The target was a Penicillium protein annotated as a transcription activator GCR1-like domain-containing protein.

Target sequence: MFVSLPPPDDPPADPPISPPQHPNKHLRKLGAPCSADLPITAAFGFIAQQRGWKQGSKTWKRNWNACMNDEYDRLIGYRAANLATWQELCAKVGLNNSFKSINQCKKALALVHINLVDLLDCWDSDYTPTRFKSKKALAAYTEEKHKFFGRDIAKQDKVLRVLLRKLL

Starting minibinder sequence: MSKLERELLGTYNDFSERLARMAAFLEREYGAQAAKLSSEVERGELFLKHMKFYADAAEKQKEQFLNTVRQKIRRAKAQ

Structure prediction before any mutation:
């Protein structure tokens, strides 16, 4: 028993009409069981293990990137890039959430080194992503943990450009 | 109770709840998958696979939790 004992002996209510769908579009297409209460990296890890995808393989990388791109769009990318969105982003990385302008938010975020996948994992939690001392330390962590995120620059919104530190 | 202590308890409660939800998810998935297996040995190996998955995922959650706690303490020291 991992969490708690089940209720005694009463038969369960009628099964759901359909199984709950995973909120992540890519995992839903893969037929992943609903794991909305897991961090996205754990949800991906579970289906990858089920499918036998070796971390770092072509299949793993393609599905990982698609999964993380869909998760960004679900949590962040759908939002209007207004002050409130930038303030919430600052809060999620552990910065001041009361900056009075978008430029103040951008300046503060430019000084923070975090992994975008970690931000997605933390988004619906009280956790904040680890801040690294430097871009070099962030890059080493990203490579070691295989926590890459890639998107064509033409498809990057203003928030994503700041998060990926590809301002040009 | 201080403001910092309330924040840390909130972080702890979130950590505890996330581990509980992950365990519940894996228990459900084990049950669904094991029902398709006729061999006791196959069901045992599936259980081990799920326990290894839980252990790795919980370690990652612990890392995130501890980093969050440290960051909150450092912010409080800077005030």
């Amino acid at each position: 028993m991992f969490v708690s004992l089940p209720p005694p002996d009463d038969p369960p209510a009628d099964p759901p009409i359909s199984p709950p769908q995973h909120p992540n579009k890519h995992l839903r297409k893969l037929g992943a069981p609903c794991s909305a209460d897991l961090p996205i990296t754990a949800a991906f890890g579970f289906i990858a293990q089920q499918r036998g995808w070796k971390q770092g393989s072509k299949t793993w990388k393609r599905n990982w990137n698609a999964c993380m791109n869909d998760e960004y769009d679900r949590l962040i990318g759908y939002r209007a890039a207004n002050l409130a969105t930038w303030q919430e982003l600052c809060a999620k990385v552990g910065l001041n959430n009361s900056f009075k302008s978008i430029n103040q938010c951008k300046k503060a975020l430019a000084l923070v080194h975090i992994n975008l996948v970690d931000l997605l994992d933390c988004w619906d939690s009280d956790y904040t992503p680890t801040r690294f001392k430097s871009k070099k330390a962030l890059a080493a962590y990203t490579e070691e943990k295989h926590k890459f995120f890639g998107r064509d620059i033409a498809k990057q919104d203003k928030v994503l450009r700041v998060l990926l530190r590809k301002l040009l | 109770m201080s403001k910092l202590e309330r924040e840390l308890l909130g972080t702890y409660n979130d950590f505890s709840e996330r581990l509980a939800r992950m365990a519940a998810f894996l228990e459900r998935e084990y049950g669904a998958q094991a029902a398709k297996l006729s061999s006791e040995v196959e069901r045992g190996e599936l259980f081990l696979k799920h326990m290894k998955f839980y252990a790795d995922a919980a370690e990652k959650q612990k890392e995130q939790f501890l980093n969050t706690v440290r960051q909150k303490i450092r912010r409080a020291k800077a005030q």

All structures and outcomes here were computed, and none was confirmed by experiment.

The first step, F25→N + E29→Y on binder helix 1, was predicted to be a major setback. F25 had rested against target P33, C34, S35, L38 and F46, with E29 sharing P33 and F46. The variant could not be placed reliably. Putting a small polar side chain on that largely hydrophobic patch was a plausible cause, although the two substitutions could not be separated.

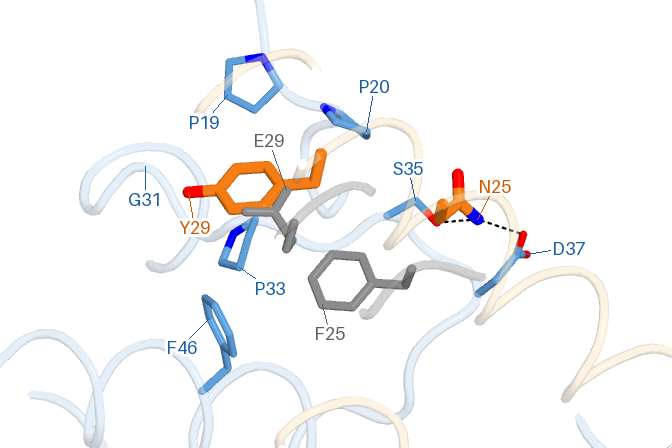
F25→N + E29→Y near target P33, S35 and F46, with old side chains gray, new ones orange and target residues blue. Only one of the repeated predictions is pictured each time, with dashes for its possible hydrogen bonds; the description keeps to bonds found in a majority of the models.

With E29→L + R75→E, the modelled complex seemed much more loosely bound than the start. Binder E29 had lain against target P33 and F46, whereas R75, on helix 2, only grazed target G94. Both substitutions altered charge, and with no dependable structure to inspect, neither could be singled out.

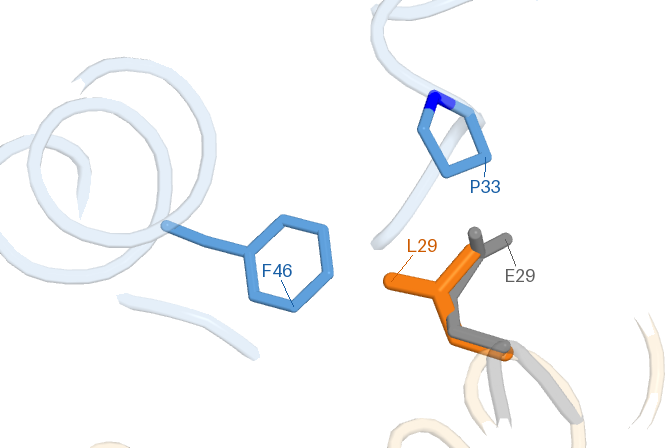
E29→L beside target P33 and F46.

E27→V against the running best was a tie in predicted binding. The glutamate, on helix 1, had only brushed target F2, and the valine made no lasting contact, as suited a peripheral position. A salt bridge appeared between binder R21 and target D37, but the starting design stayed in place.

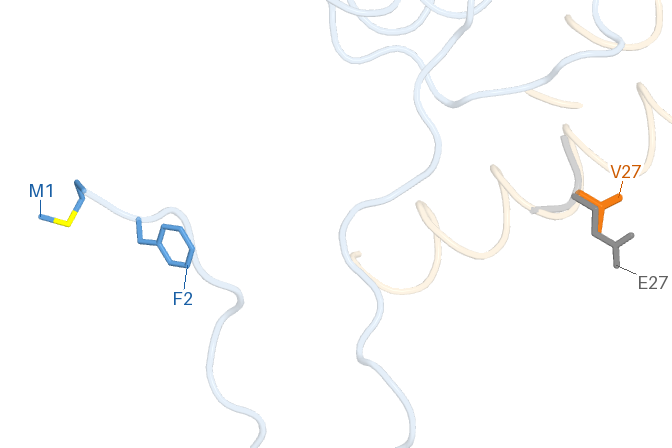
E27→V with target M1 and F2.

Computationally, the binder carrying A20→S + F25→Y bound far less favorably than the running best, and no convincing arrangement emerged. Binder A20 had made no regular target contact, but serine favors a helix less than alanine does. Tyrosine brought a hydroxyl to the ring that had sat against target L38 and F46. Either could have contributed.

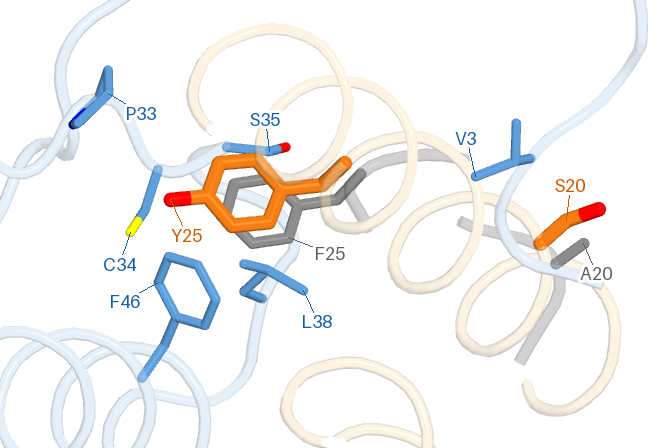
A20→S + F25→Y with target V3, P33, L38 and F46.

Predicted engagement of the target by the F25→I variant waned sharply, leaving its placement uncertain. This step isolated binder position 25. Isoleucine is hydrophobic too, so the patch from target P33 to F46 probably needed the reach and flat face of the phenyl ring.

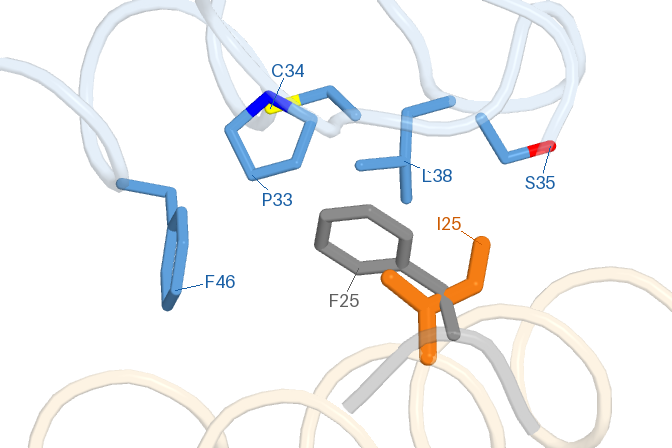
F25→I among target P33, C34, S35, L38 and F46.

The F25→Y + Q71→V variant showed reduced binding in the prediction. Y25 kept target P33, S35 and L38 but lost C34 and F46. On helix 2, V71 touched target T128 but could not make the glutamine's hydrogen bonds to T128 and R131. Binder D14 also let go of target D126. With losses in several places, the cost could not be assigned to one substitution.

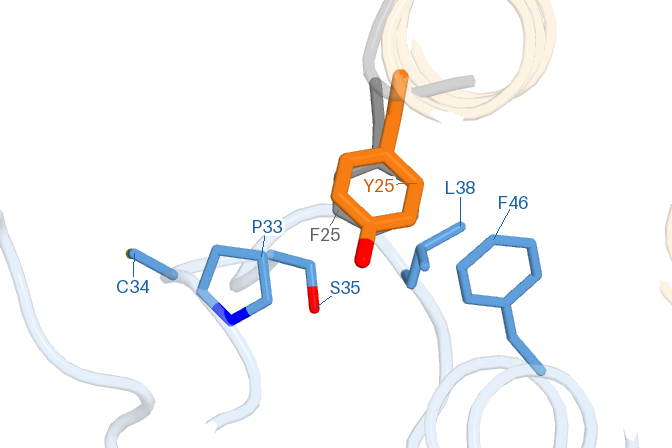
F25→Y among target P33, C34, S35, L38 and F46.

H50→F amounted to a predicted improvement and became the running best. Both side chains at this helix 2 position leaned on target F46, so the partner was unchanged. The likely gain came from presenting a nonpolar surface to that ring in place of a polar imidazole, which is more costly to take out of water.

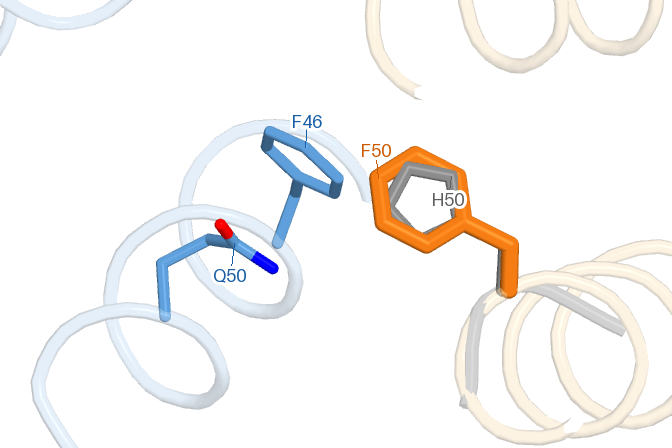
H50→F beside target F46 and Q50.

With R21→D, the computed complex looked far more loosely bound. The arginine on helix 1 had lain along target D37 and formed a salt bridge with it. The variant docked differently, with D21 only skimming target Q49. Turning an attraction to D37 into a repulsion probably dislodged the original arrangement.

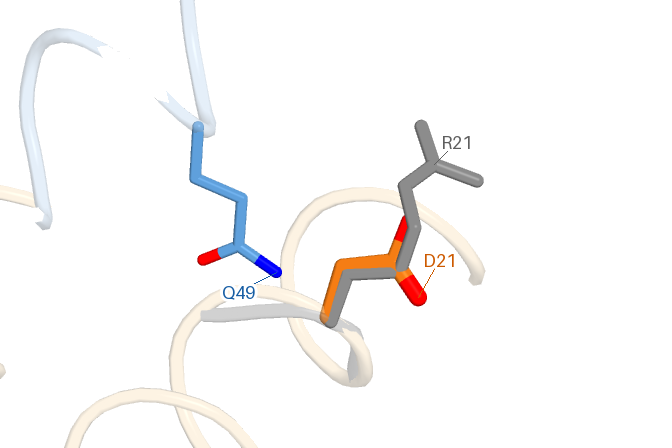
R21→D near target Q49, with the old binder superimposed on the new pose.

F25→V against the running best gave a large predicted advantage to the running best. No trustworthy complex was obtained. Valine is branched like isoleucine and shorter still, so it presumably could not span target P33, L38 and F46 as the ring had.

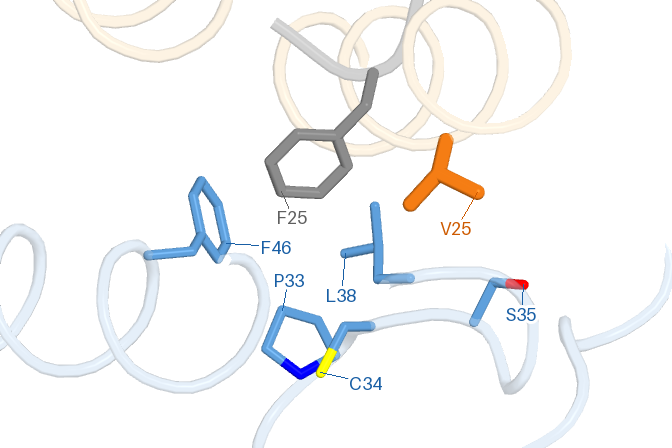
F25→V with target P33, C34, S35, L38 and F46.

In the calculation, the binder carrying F15→V bound less favorably than the running best. Both residues at this helix 1 position touched target Y127. The contact therefore survived, but the smaller valine probably offered the tyrosine ring less surface, or supported the neighboring binder side chains less well.

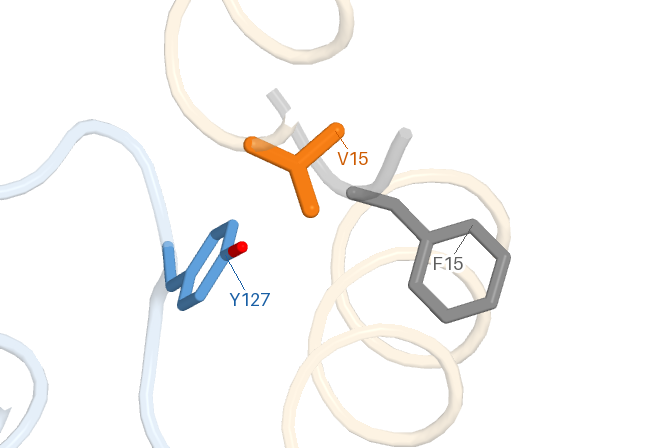
F15→V next to target Y127.

Modelled engagement by the D14→T + G31→K variant intensified, and both helix 1 substitutions were carried forward alongside F50. T14 kept the aspartate's hydrogen bond to the backbone of target D126 and added contact with Y127, while binder F15 lost its own. Binder R18 gained a hydrogen bond to the backbone of target D121. Position 31 had no stable target contact before or after. The contacts pointed toward the threonine, but replacing glycine could also have steadied the helix, and neither change was tried alone.

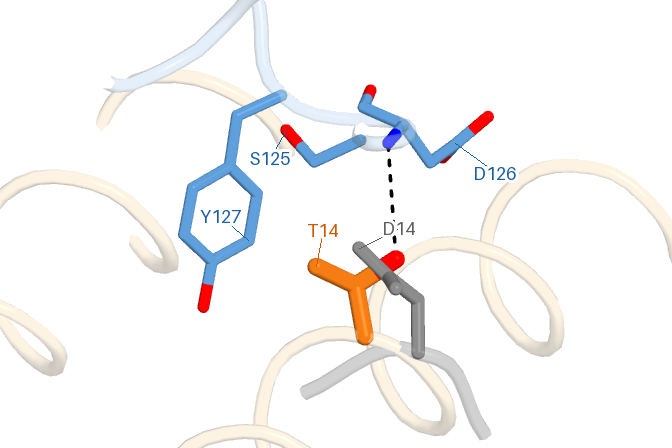
D14→T beside target S125, D126 and Y127.

The R18→K variant showed weaker predicted binding. The arginine on helix 1 had touched target P39 and Y127 and hydrogen-bonded to the D121 backbone, whereas lysine retained only Y127. New hydrogen bonds elsewhere did not compensate. Since the charge was conserved, the length and broad guanidinium group of arginine seemed to be what mattered.

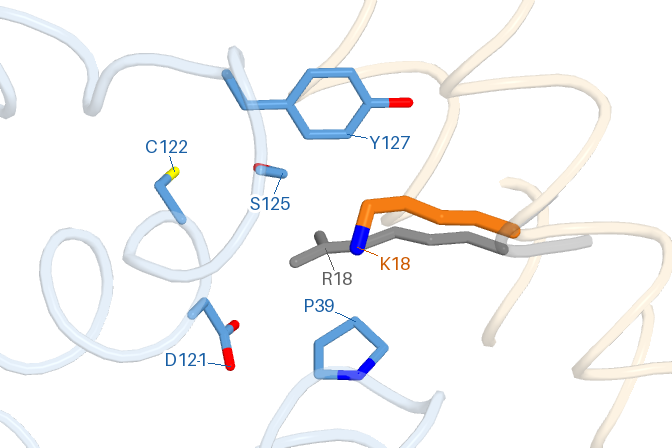
R18→K with target P39, D121 and Y127.

The computed verdict on A57→F was an improvement, making it the new running best. Alanine at this helix 2 position had made no sustained contact, while phenylalanine reached target P39 and A42, apparently covering unused hydrophobic surface. Binder L26, F47 and F50 also picked up contacts with target F2.

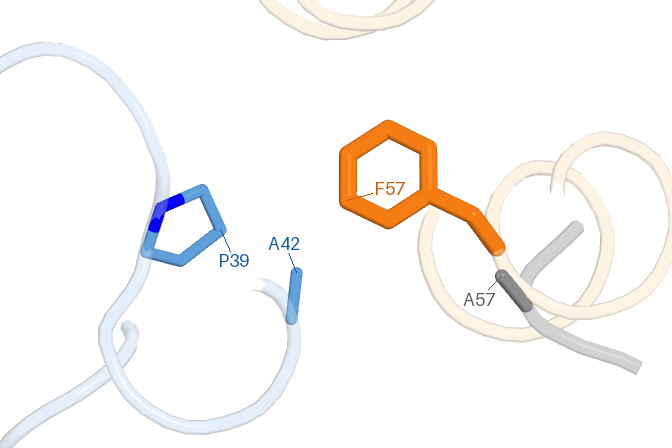
A57→F beside target P39 and A42.

With Y54→F, the predicted complex seemed about as tightly bound as before, and the tyrosine was retained. Neither ring at this helix 2 position engaged the target consistently, which probably made the hydroxyl dispensable. Binder R21 lost its salt bridge, and L26 and F47 left target F2, at no evident cost.

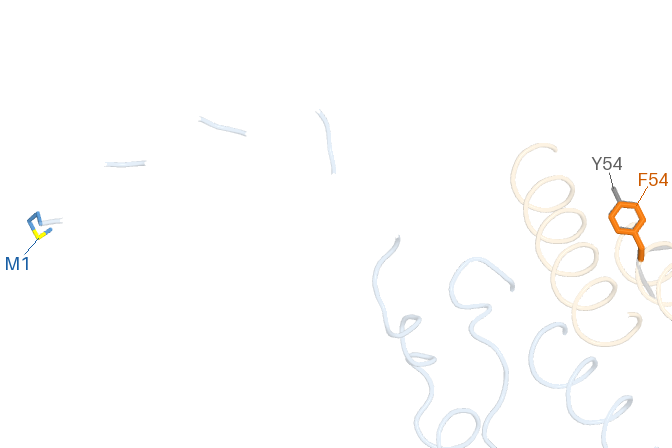
Y54→F with target M1.

Between T14→R + F57→A and the running best, predicted binding strongly favored the running best. R14 formed a salt bridge with target D126 but gave up the backbone hydrogen bond and the Y127 contact, while A57 no longer reached target P39 or A42. Binder R18 and Q61 also lost their hydrogen bonds to target D121 and Y127, respectively. Undoing the earlier gain at position 57 probably explained part of the drop, but the arginine's share remained unknown.

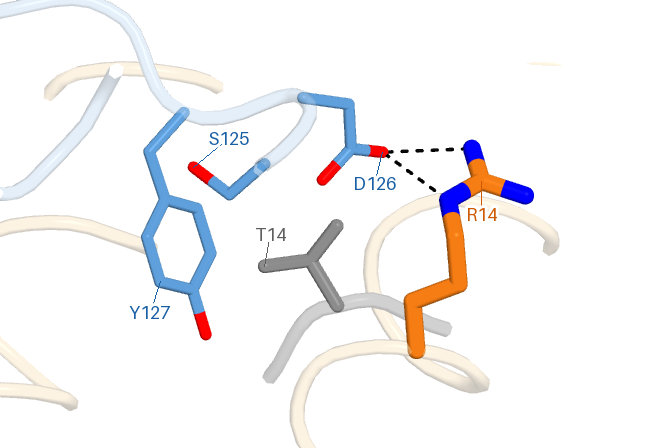
T14→R beside target S125, D126 and Y127.

Computationally, the binder carrying F50→L bound comparably to the running best, which kept F50. Leucine still met target F46, although it lost target F2, as did binder L26 and F47. This suggested that position 50 needed hydrophobic contact with F46 more than it needed an aromatic ring.

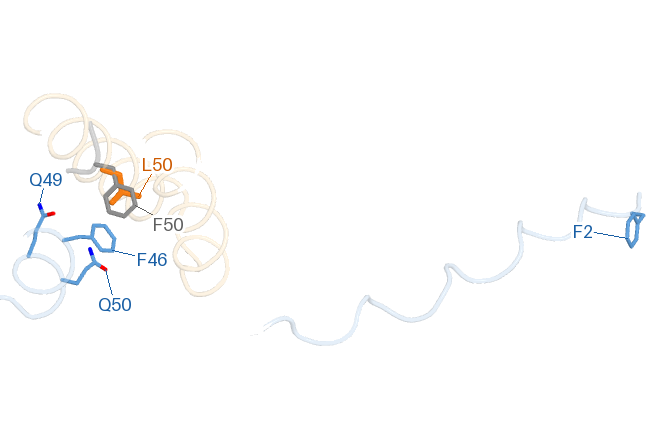
F50→L among target F2, F46, Q49 and Q50.

Predicted engagement by the K49→R variant persisted essentially unchanged, and the substitution was not kept. Both long, basic side chains on helix 2 lay against target Q49, so the exchange appeared conservative. The salt bridge from binder R21 to target D37 again disappeared without a clear penalty.

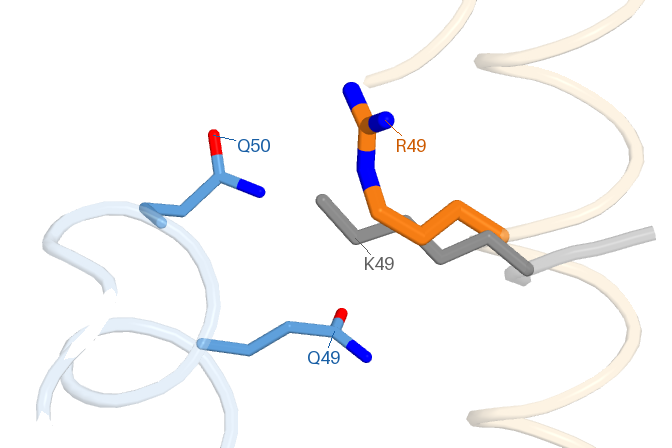
K49→R near target Q49 and Q50.

The G10→D variant showed about the same computed binding and was not carried forward. Glycine on helix 1 had scarcely reached target D126, whereas aspartate sat against it, bringing two negative charges together. The added contact may have offset the repulsion, but the structure did not settle that.

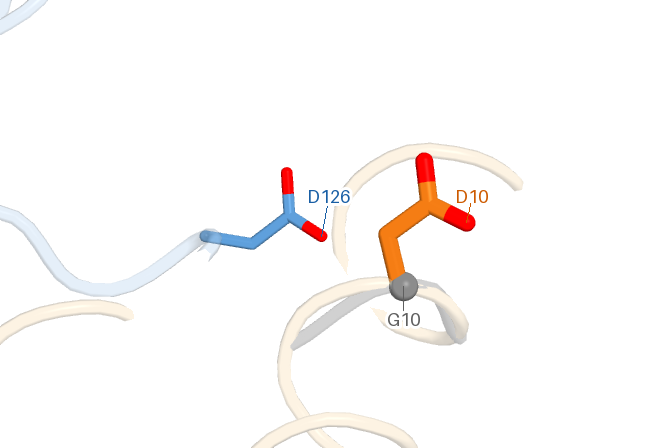
G10→D next to target D126.

The best design overall carried D14→T + G31→K + H50→F + A57→F and was predicted to bind far better than the start.

Final sequence: MSKLERELLGTYNTFSERLARMAAFLEREYKAQAAKLSSEVERGELFLKFMKFYADFAEKQKEQFLNTVRQKIRRAKAQ

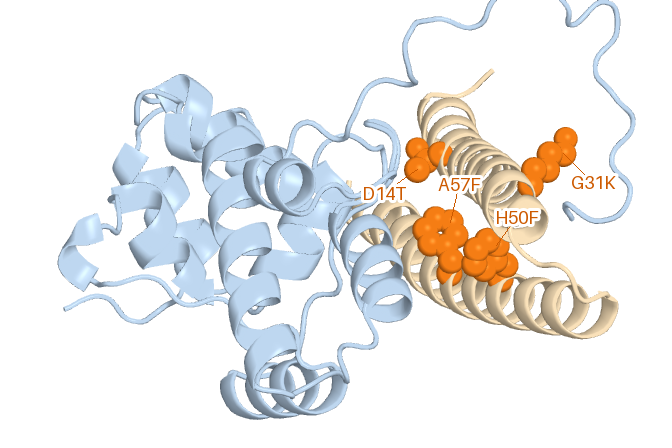
The whole final complex, with the target pale blue, the binder pale orange and side chains that differ from the start as orange spheres.

Taken together, the predictions favored a binder that covered the target's hydrophobic surface around P33, L38, P39, A42 and F46. That meant phenylalanine at binder position 25, phenylalanine over alanine at 57, and a nonpolar residue at 50, where phenylalanine and leucine served about equally. Along the target's D121 to Y127 stretch, they favored arginine at binder position 18, phenylalanine over valine at 15, and threonine at 14, the last supported only in combination with K31. Binder Q61, Q64, F65 and T68 also surrounded target Y127, though they were never varied.

The predictions argued against smaller or more polar residues at binder position 25, lysine at 18, and an acid in place of R21 opposite target D37, where avoiding repulsion seemed more important than keeping the salt bridge. They were largely indifferent to the substitutions tried at binder positions 10, 27, 49 and 54.